Side-chain changes in a minibinder against a Pseudomonadaceae acyl-CoA thioesterase

A tyrosine, projecting from a helix beside a β-strand, marked the site examined on this acyl-CoA thioesterase from Pseudomonadaceae. Variants of a 66-residue minibinder were compared at that site, each against the best design up to that point, termed the parent. All structures and all shifts in binding were computed, and none was confirmed by measurement.

Target sequence: MTDTKGPLIYSTELPIRYGDMDSNQHVNNTRYYQYLEEARIEWLDGLGAHRRQVGQGLVLLTCTHHFLKPLFHPGTVIVELYAGVVGRTSLTLEHKMYSKGSPDLVGHGDVKMVWIDVASQRPIPVPDSVRAAMGAELLAAD

Starting binder sequence: SPEEDELIRRLLGLFVQLAEDPNDAAAIRAYIDGAKEFVQMHGSSGTLLVEFPNGSSEVVEVEARN

Computed backbone of the complex, before any changes:
Amino acid sequence: MTDTKGPLIYSTELPIRYGDMDSNQHVNNTRYYQYLEEARIEWLDGLGAHRRQVGQGLVLLTCTHHFLKPLFHPGTVIVELYAGVVGRTSLTLEHKMYSKGSPDLVGHGDVKMVWIDVASQRPIPVPDSVRAAMGAELLAAD
Amino acid sequence: SPEEDELIRRLLGLFVQLAEDPNDAAAIRAYIDGAKEFVQMHGSSGTLLVEFPNGSSEVVEVEARN
């Protein structure tokens, strides 16, 4: 079993679409990243962070996934997001993925994200709501 | 860690460069290589998704750091 560094902070269920499958009759590996993206967006939307105002953006630096078991249509994928390291302008989420109805780990990995000012393209602090949701100490405005 | 911070700064600089010139082949390669280095730095391996500013992406395999 893969140990995560922090607590579970979000969990969601996403339907597997027929079109997600490739010619090998399992979900195309690239689709896994779309499920992960949807989970992150749902989490951030719930915090008001994804709908930040004009001038701020989010950069996905890396997103890794270890493919342990295939997914199939029809089905439902469960994505669990775990808090990782939180820096001043960046954060890491770890994830676990399951097929609903099975206890077996389908995959796991992590993502590193950085907040930026769109105009200057320079890093800016992680939003306070996100930092608080990660269980991290709130920092004074820079 | 200082090594991680430097790599993040380098990746962000390349991201900005690719936002202005999406077809800069040297910057594309450097960005992919840096992302692979970042994953290896954390002792990870496997399949990495690299997203570019223009919305395109590339999937690469990352070997374990020895």

In the starting model, the binder's first strand paired with the target strand through backbone hydrogen bonds, from Thr47 to target His65 and from Leu49 to target Cys63. Both binder residues also met the tyrosine, Tyr33. The binder's first helix lay over a largely nonpolar target patch that included Val59, Leu61 and Pro123, while its second helix covered target Thr62, Thr64 and Lys112. All changes were made in the binder.

The first candidate, Leu49Asp, replaced the leucine that rested on target Tyr33 and paired with Cys63. Carrying this change, the binder was predicted to bind worse than the parent. No reliable placement emerged, so the new contacts were unknown. The short aspartate may have held its charge too close to the paired strands, where shedding water would be costly.

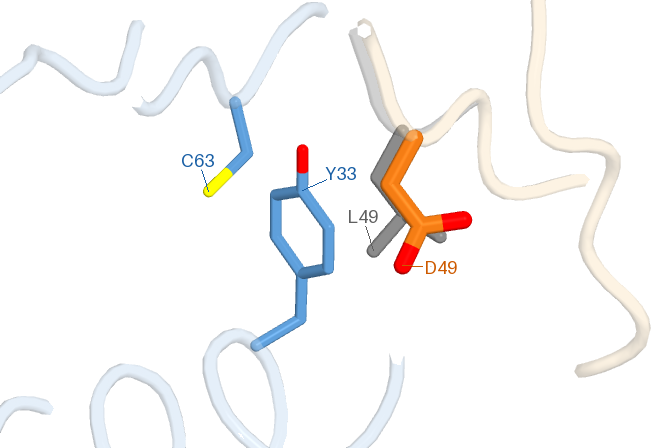
Leu49Asp laid onto the parent's pose, with the old side chain gray, the new one orange, and target Tyr33 and Cys63 blue. Only one of the repeated predictions is pictured each time, with dashes for its possible hydrogen bonds; only those that persist from model to model count as bonds in the text.

Leu11Val and Phe15Leu were made together in the first helix, where Leu11 grazed target Leu61 and Phe15 lay against target Val59. Predicted binding was impaired, and the complex could not be modelled with confidence. Two smaller side chains probably covered the nonpolar patch less well, although their effects could not be separated.

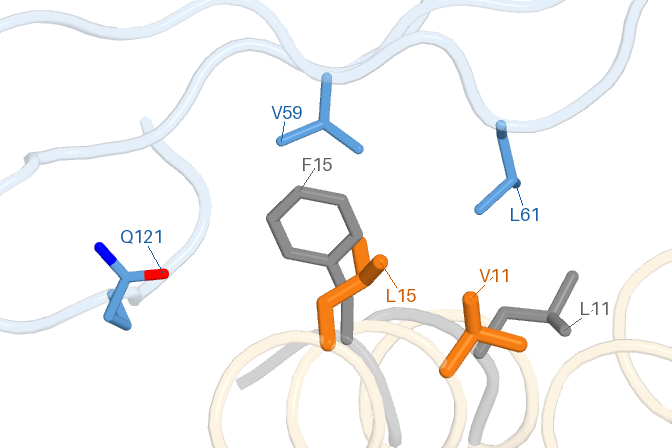
Leu11Val and Phe15Leu near target Val59, Leu61 and Gln121.

Phe15Val altered only the residue lying against target Val59. Computed binding by this variant trailed that of the parent. Its position on the target was again uncertain, but valine plausibly lacked the necessary reach, and its β-branched shape is also less favorable in a helix.

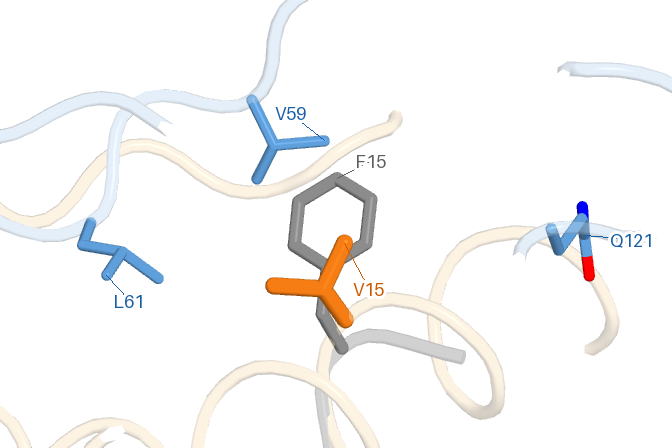
Phe15Val with target Val59, Leu61 and Gln121.

In the binder's second strand, Val59Leu lengthened a residue that had no lasting contact with the target. The complex was predicted to form far more readily, and this candidate became the parent. Leu59 reached target Thr30 and Tyr33, suggesting that one extra carbon had closed a gap against the target helix. Elsewhere, binder His42 met target Lys112, and binder Ser45 gained hydrogen bonds to target Thr64 and His66. Binder Glu4 lost its salt bridge to target Lys112, Phe15 left target Val59, and Glu51 no longer approached the like charge of target Glu37.

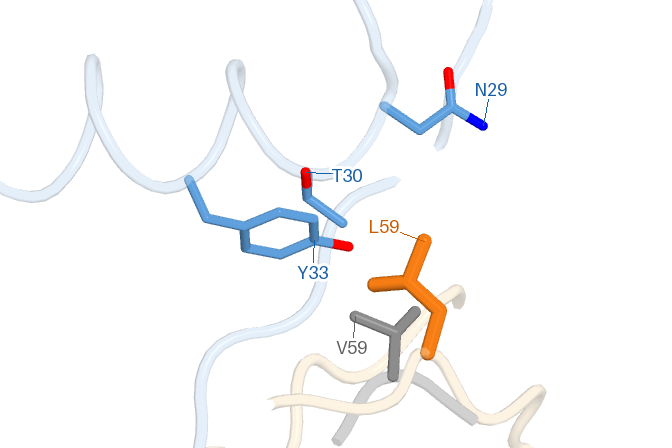
Binder Val59Leu beside target Asn29, Thr30 and Tyr33.

Phe38Leu removed a second-helix ring that sat against target Leu61, Thr62 and Lys112. Modelled in complex with the target, the variant appeared a much stronger binder, and the change was carried forward. Leucine kept all the same partners, so it may simply have fitted the space better than the bulky ring. Binder Glu4 regained its salt bridge and Leu48 met target Cys63. Against this, binder Glu51 again neared target Glu37, Ile8 lost contact with target Val114, and Ser45 lost its backbone bond to target Thr64.

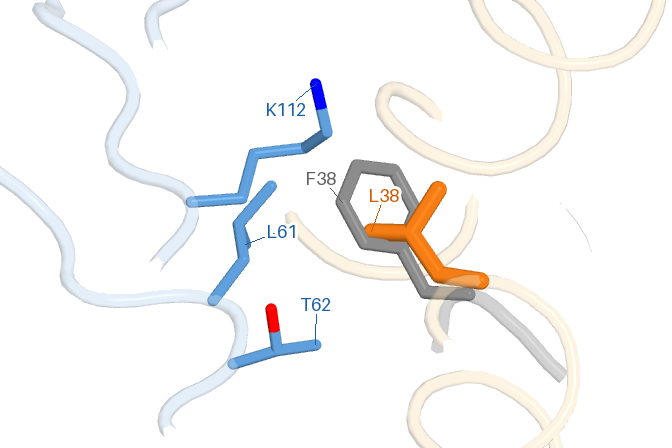
Phe38Leu among target Leu61, Thr62 and Lys112.

The next candidate combined Phe15Arg with His42Asn. In the parent's model, Phe15 was back against target Val59, and His42 only brushed target Thr92. With both changes, the binder was expected to bind better than the parent, which it replaced. Arg15 kept the contact with target Val59, while Asn42 lay marginally against target Lys112. The long aliphatic stem of arginine may have supplied a reach that valine and leucine lacked, but neither change could be credited alone.

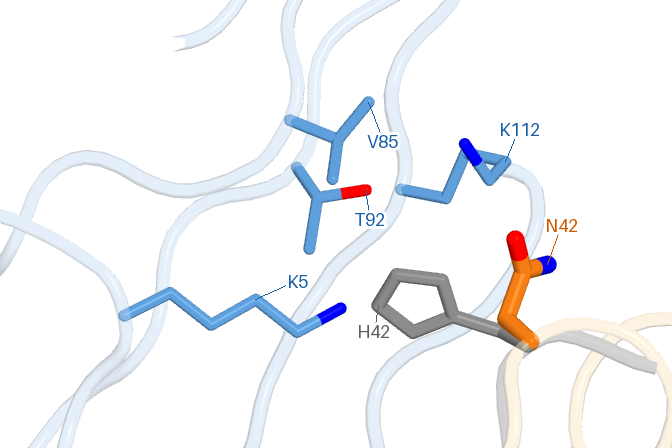
His42Asn with target Lys5, Val85, Thr92 and Lys112.

Leu49Pro was introduced into this new parent, where the leucine still touched target Tyr33 and bonded to the backbone of Cys63. Binding was computed to be impaired. Proline stayed against the tyrosine but lost the hydrogen bond, and binder Leu59 and Leu38 parted from target Tyr33 and Lys112, respectively. Having no amide hydrogen, proline probably weakened the strand pairing by more than a new bond from binder Ser44 to target Thr64 could repay.

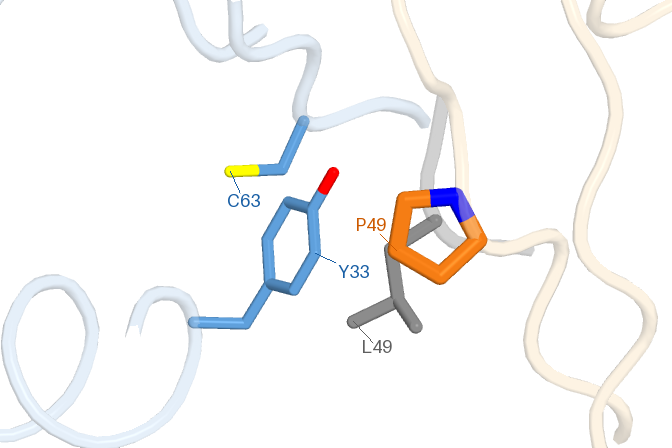
Leu49Pro opposite target Tyr33 and Cys63.

Ala35Ile enlarged a second-helix residue that scarcely reached target Leu61 and Thr62, and the accompanying Leu59Ala shortened the one on target Thr30 and Tyr33. Predicted binding fell behind that of the parent. Ile35 settled onto both of its target neighbors, but Ala59 made no persistent contact and binder Leu48 left target Cys63. Given the earlier result at position 59, losing the leucine was the likelier cause, although Ile35 was not assessed alone.

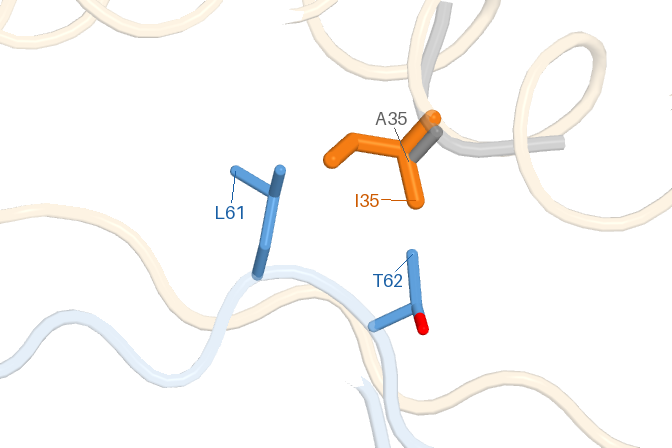
Ala35Ile facing target Leu61 and Thr62.

Gly13Asp, at a first-helix position with no regular target partner, was paired with Leu49Met, at the contact with target Tyr33 and Cys63. The complex was expected to form about as readily as before, and the parent was retained. Asp13 stayed clear of the target, and Met49 preserved both interactions, apparently serving as an equivalent nonpolar cover for the tyrosine.

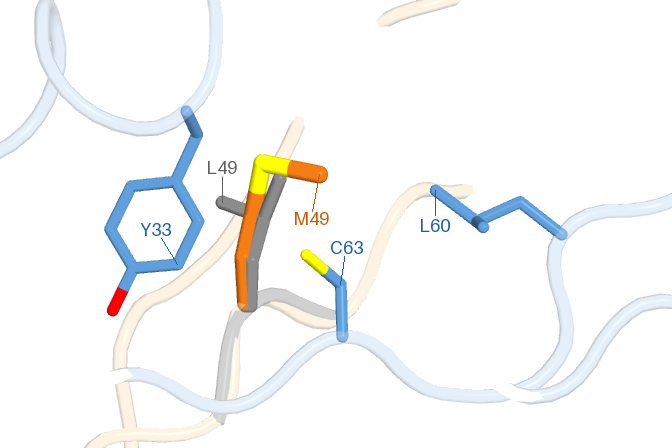
Leu49Met with target Tyr33, Leu60 and Cys63.

Leu49Phe put an aromatic ring in place of the same leucine beside target Tyr33 and Cys63. In the modelled complex, the variant seemed no different as a binder. Both the tyrosine contact and the backbone bond persisted, suggesting that there was room for a ring but little to gain from one.

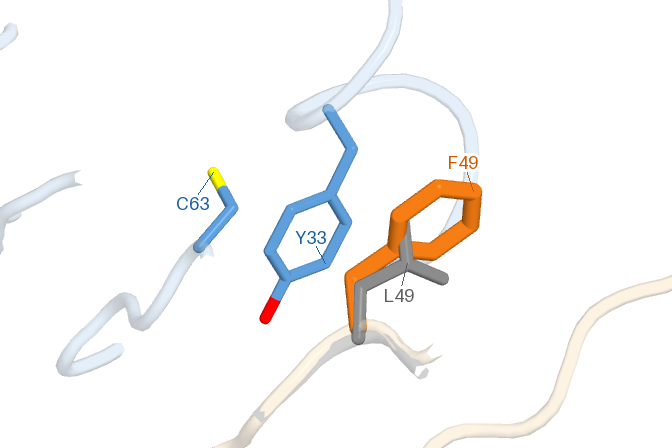
Leu49Phe beside target Tyr33 and Cys63.

Val16Gln exchanged a first-helix valine that leaned on target Gln121. Carrying it, the binder was predicted to bind like the parent. Gln16 met the same residue without adding a hydrogen bond, and binder Glu51 drew away from target Glu37. This contact with a polar loop residue was probably exposed enough to accept either side chain.

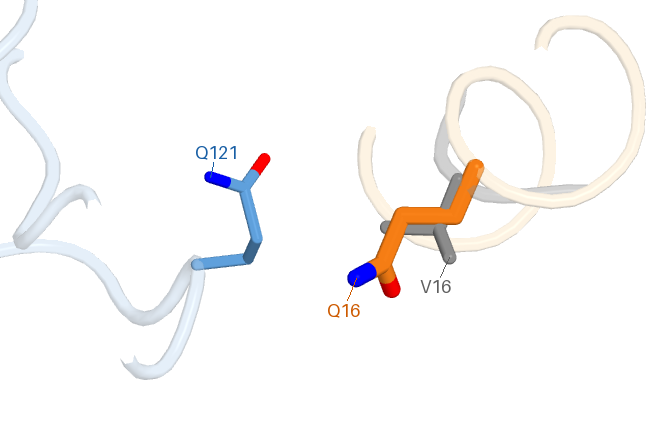
Val16Gln next to target Gln121.

Val39Ile and Ser44Gln enlarged a helix residue seated on target Thr62 and Thr64 and a loop residue hydrogen-bonded to target Asp110. In predicted binding, the variant was impaired. Ile39 remained on both threonines, whereas Gln44 touched the aspartate without bonding to it, and binder Leu48 lost target Cys63. Either the missing hydrogen bond or crowding by the larger residues could have been responsible.

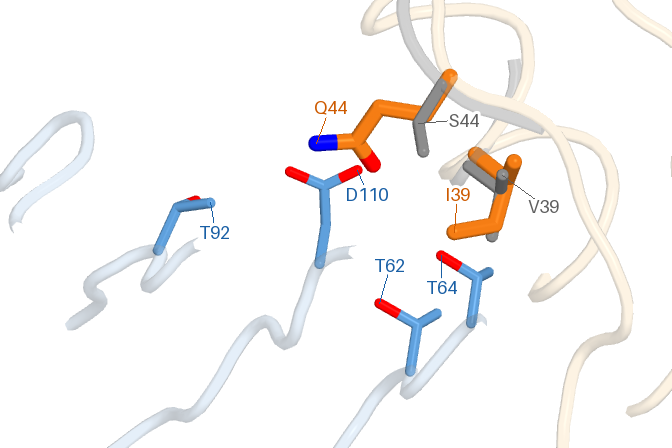
Val39Ile and Ser44Gln with target Thr62, Thr64, Thr92 and Asp110.

Leu49Glu placed an acid where leucine had met target Tyr33 and Cys63. Computed binding resembled that of the parent. Glu49 retained the tyrosine contact and the backbone bond, perhaps because its extra methylene, relative to aspartate, allowed packing while carrying the charge toward solvent. Aspartate had been examined in an earlier parent, however, so the two acids were not strictly comparable.

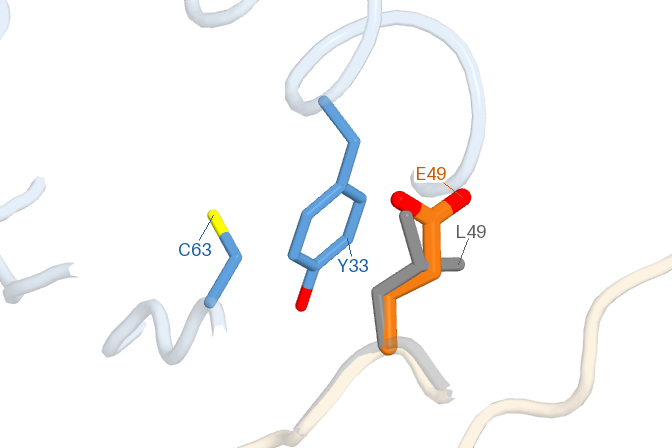
Leu49Glu alongside target Tyr33 and Cys63.

Leu48Lys and Leu49Ser replaced adjacent strand leucines, the first lying across target Thr62, Cys63 and Thr64 and the second against target Tyr33. The complex was predicted to form far less readily. The binder shifted, with Lys48 trading its packing for a salt bridge to target Asp110. Ser49 touched target Cys63 and kept its backbone bond, but left the tyrosine. Binder Val39, Ser44 and Ser45 also lost interactions with target Thr64, Asp110 and His66, respectively. The ion pair seemed a poor substitute for nonpolar packing along the strand, although the cost could not be assigned to either change.

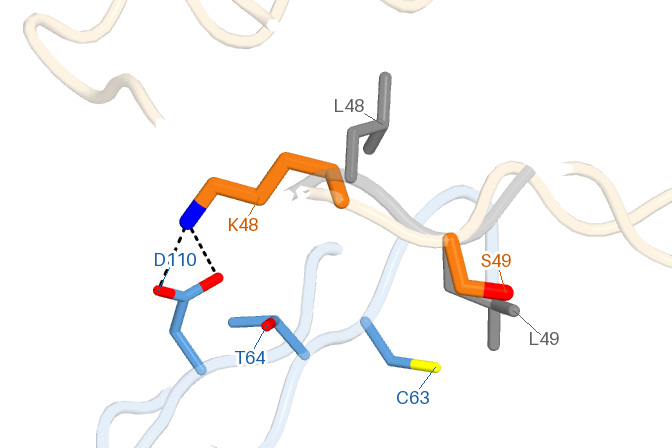
Leu48Lys and Leu49Ser near target Cys63, Thr64 and Asp110, with the parent laid onto the variant's pose.

Tyr31Met altered a second-helix residue in glancing contact with target Leu60 and Leu61. Modelled with the target, the variant appeared to bind about as well as the parent. Met31 had no consistent target partner, implying that the binder's tyrosine had contributed little. Binder Glu51 again moved away from target Glu37 without evident benefit.

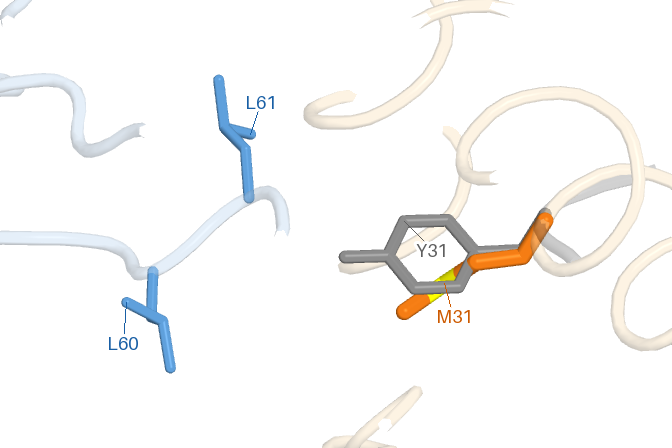
Tyr31Met near target Leu60 and Leu61.

Asn42Asp gave a negative charge to a residue that only skimmed target Lys112. With this change, the binder was expected to bind much like the parent. Asp42 formed a salt bridge with the lysine, but the attraction may have been offset by the cost of drawing both charges from water.

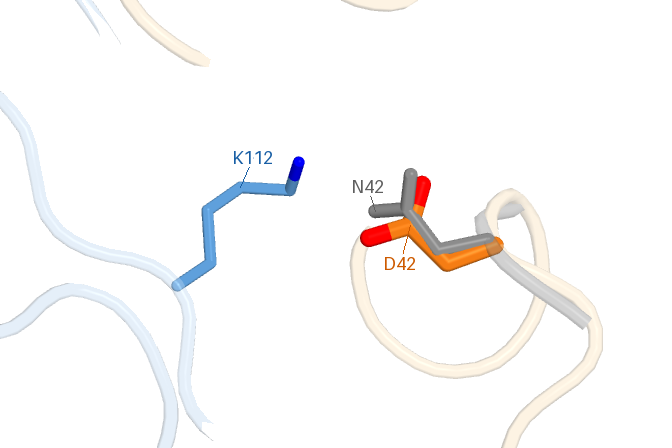
Asn42Asp opposite target Lys112.

Leu11Ile and Leu38Ile were introduced together. Both leucines rested on target Leu61 in the parent, and Leu38 also met target Thr62 and Lys112. Predicted binding was essentially unchanged. The isoleucines reproduced these contacts, suggesting that aliphatic volume mattered more here than the position of the branch.

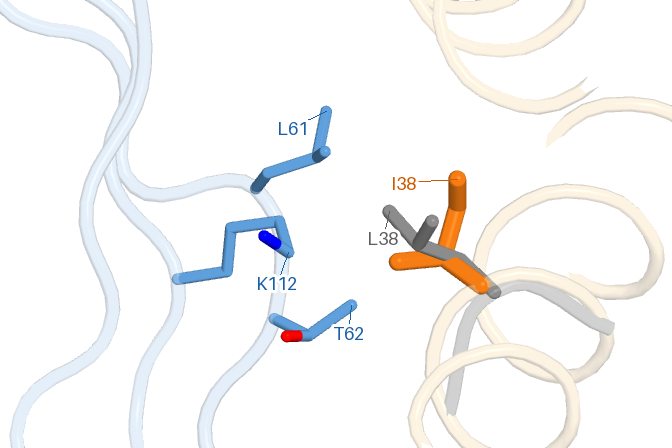
Leu38Ile among target Leu61, Thr62 and Lys112.

Ser45His replaced a loop serine that, in this parent, bonded through its backbone to target Thr64 and His66 and through its side chain to His66. The complex was computed to form as readily as before. Of those bonds, His45 kept only the backbone link to target His66, but it also packed against that residue, which may have compensated.

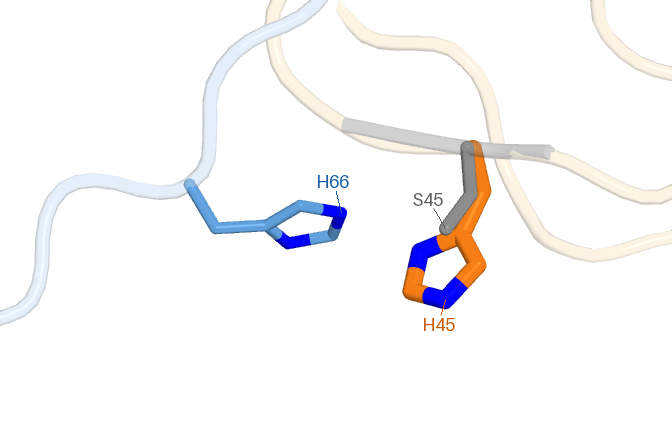
Ser45His beside target His66.

Asn42Glu placed a longer acid at the asparagine's slight contact with target Lys112. Modelled binding resembled that of the parent. Glu42 both lay against the lysine and formed a salt bridge with it, yet, as with aspartate, the added pairing appeared to be worth little.

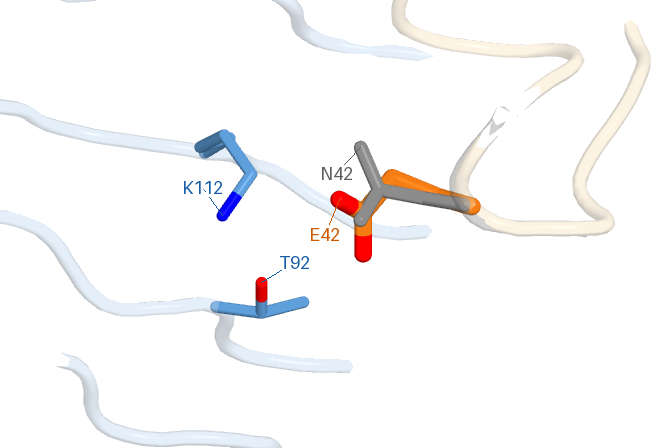
Asn42Glu with target Thr92 and Lys112.

The best design overall was thus the sixth candidate, which carried Phe15Arg, Phe38Leu, His42Asn and Val59Leu. Its interface was modelled with confidence, and it was predicted to bind far better than the starting design.

Its sequence was: SPEEDELIRRLLGLRVQLAEDPNDAAAIRAYIDGAKELVQMNGSSGTLLVEFPNGSSELVEVEARN

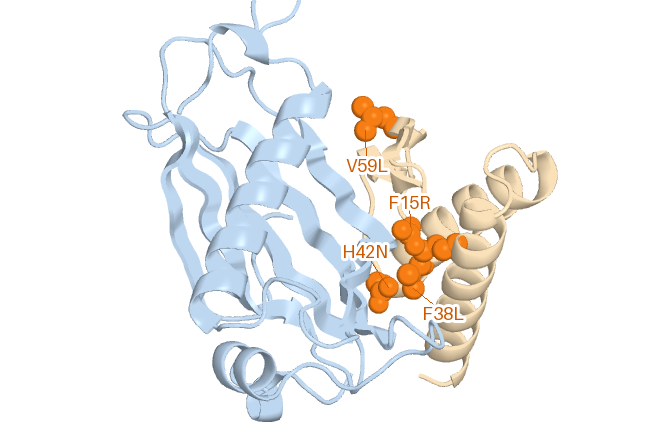
The whole final complex, with the target pale blue, the binder pale orange, and side chains that differ from the start as orange spheres.

Taken together, the predictions favored a binder that paired its strand with target Cys63 and His65, through positions 49 and 47, and flanked that pairing with fitted aliphatic side chains. The clearest preferences were for leucine at binder position 59, long enough to reach target Thr30 and Tyr33, and for leucine over phenylalanine at 38, against target Leu61, Thr62 and Lys112, where isoleucine was also tolerated. Position 49 accepted leucine, methionine, phenylalanine or glutamate, all of which kept the backbone bond and reached the tyrosine. Evidence drawn largely from paired changes also supported a long side chain at 15 over target Val59, leucine at 48 and valine at 39 over the strand's threonines, and serine at 44 bonded to target Asp110.

The predictions disfavored proline at binder position 49 and, in the starting design, aspartate at 49 or valine at 15. They also argued against a short residue at 59 and against making both strand leucines polar. Salt bridges from position 42 to target Lys112 brought no predicted gain, and the changes examined at binder positions 13, 16, 31 and 45 were tolerated without advantage.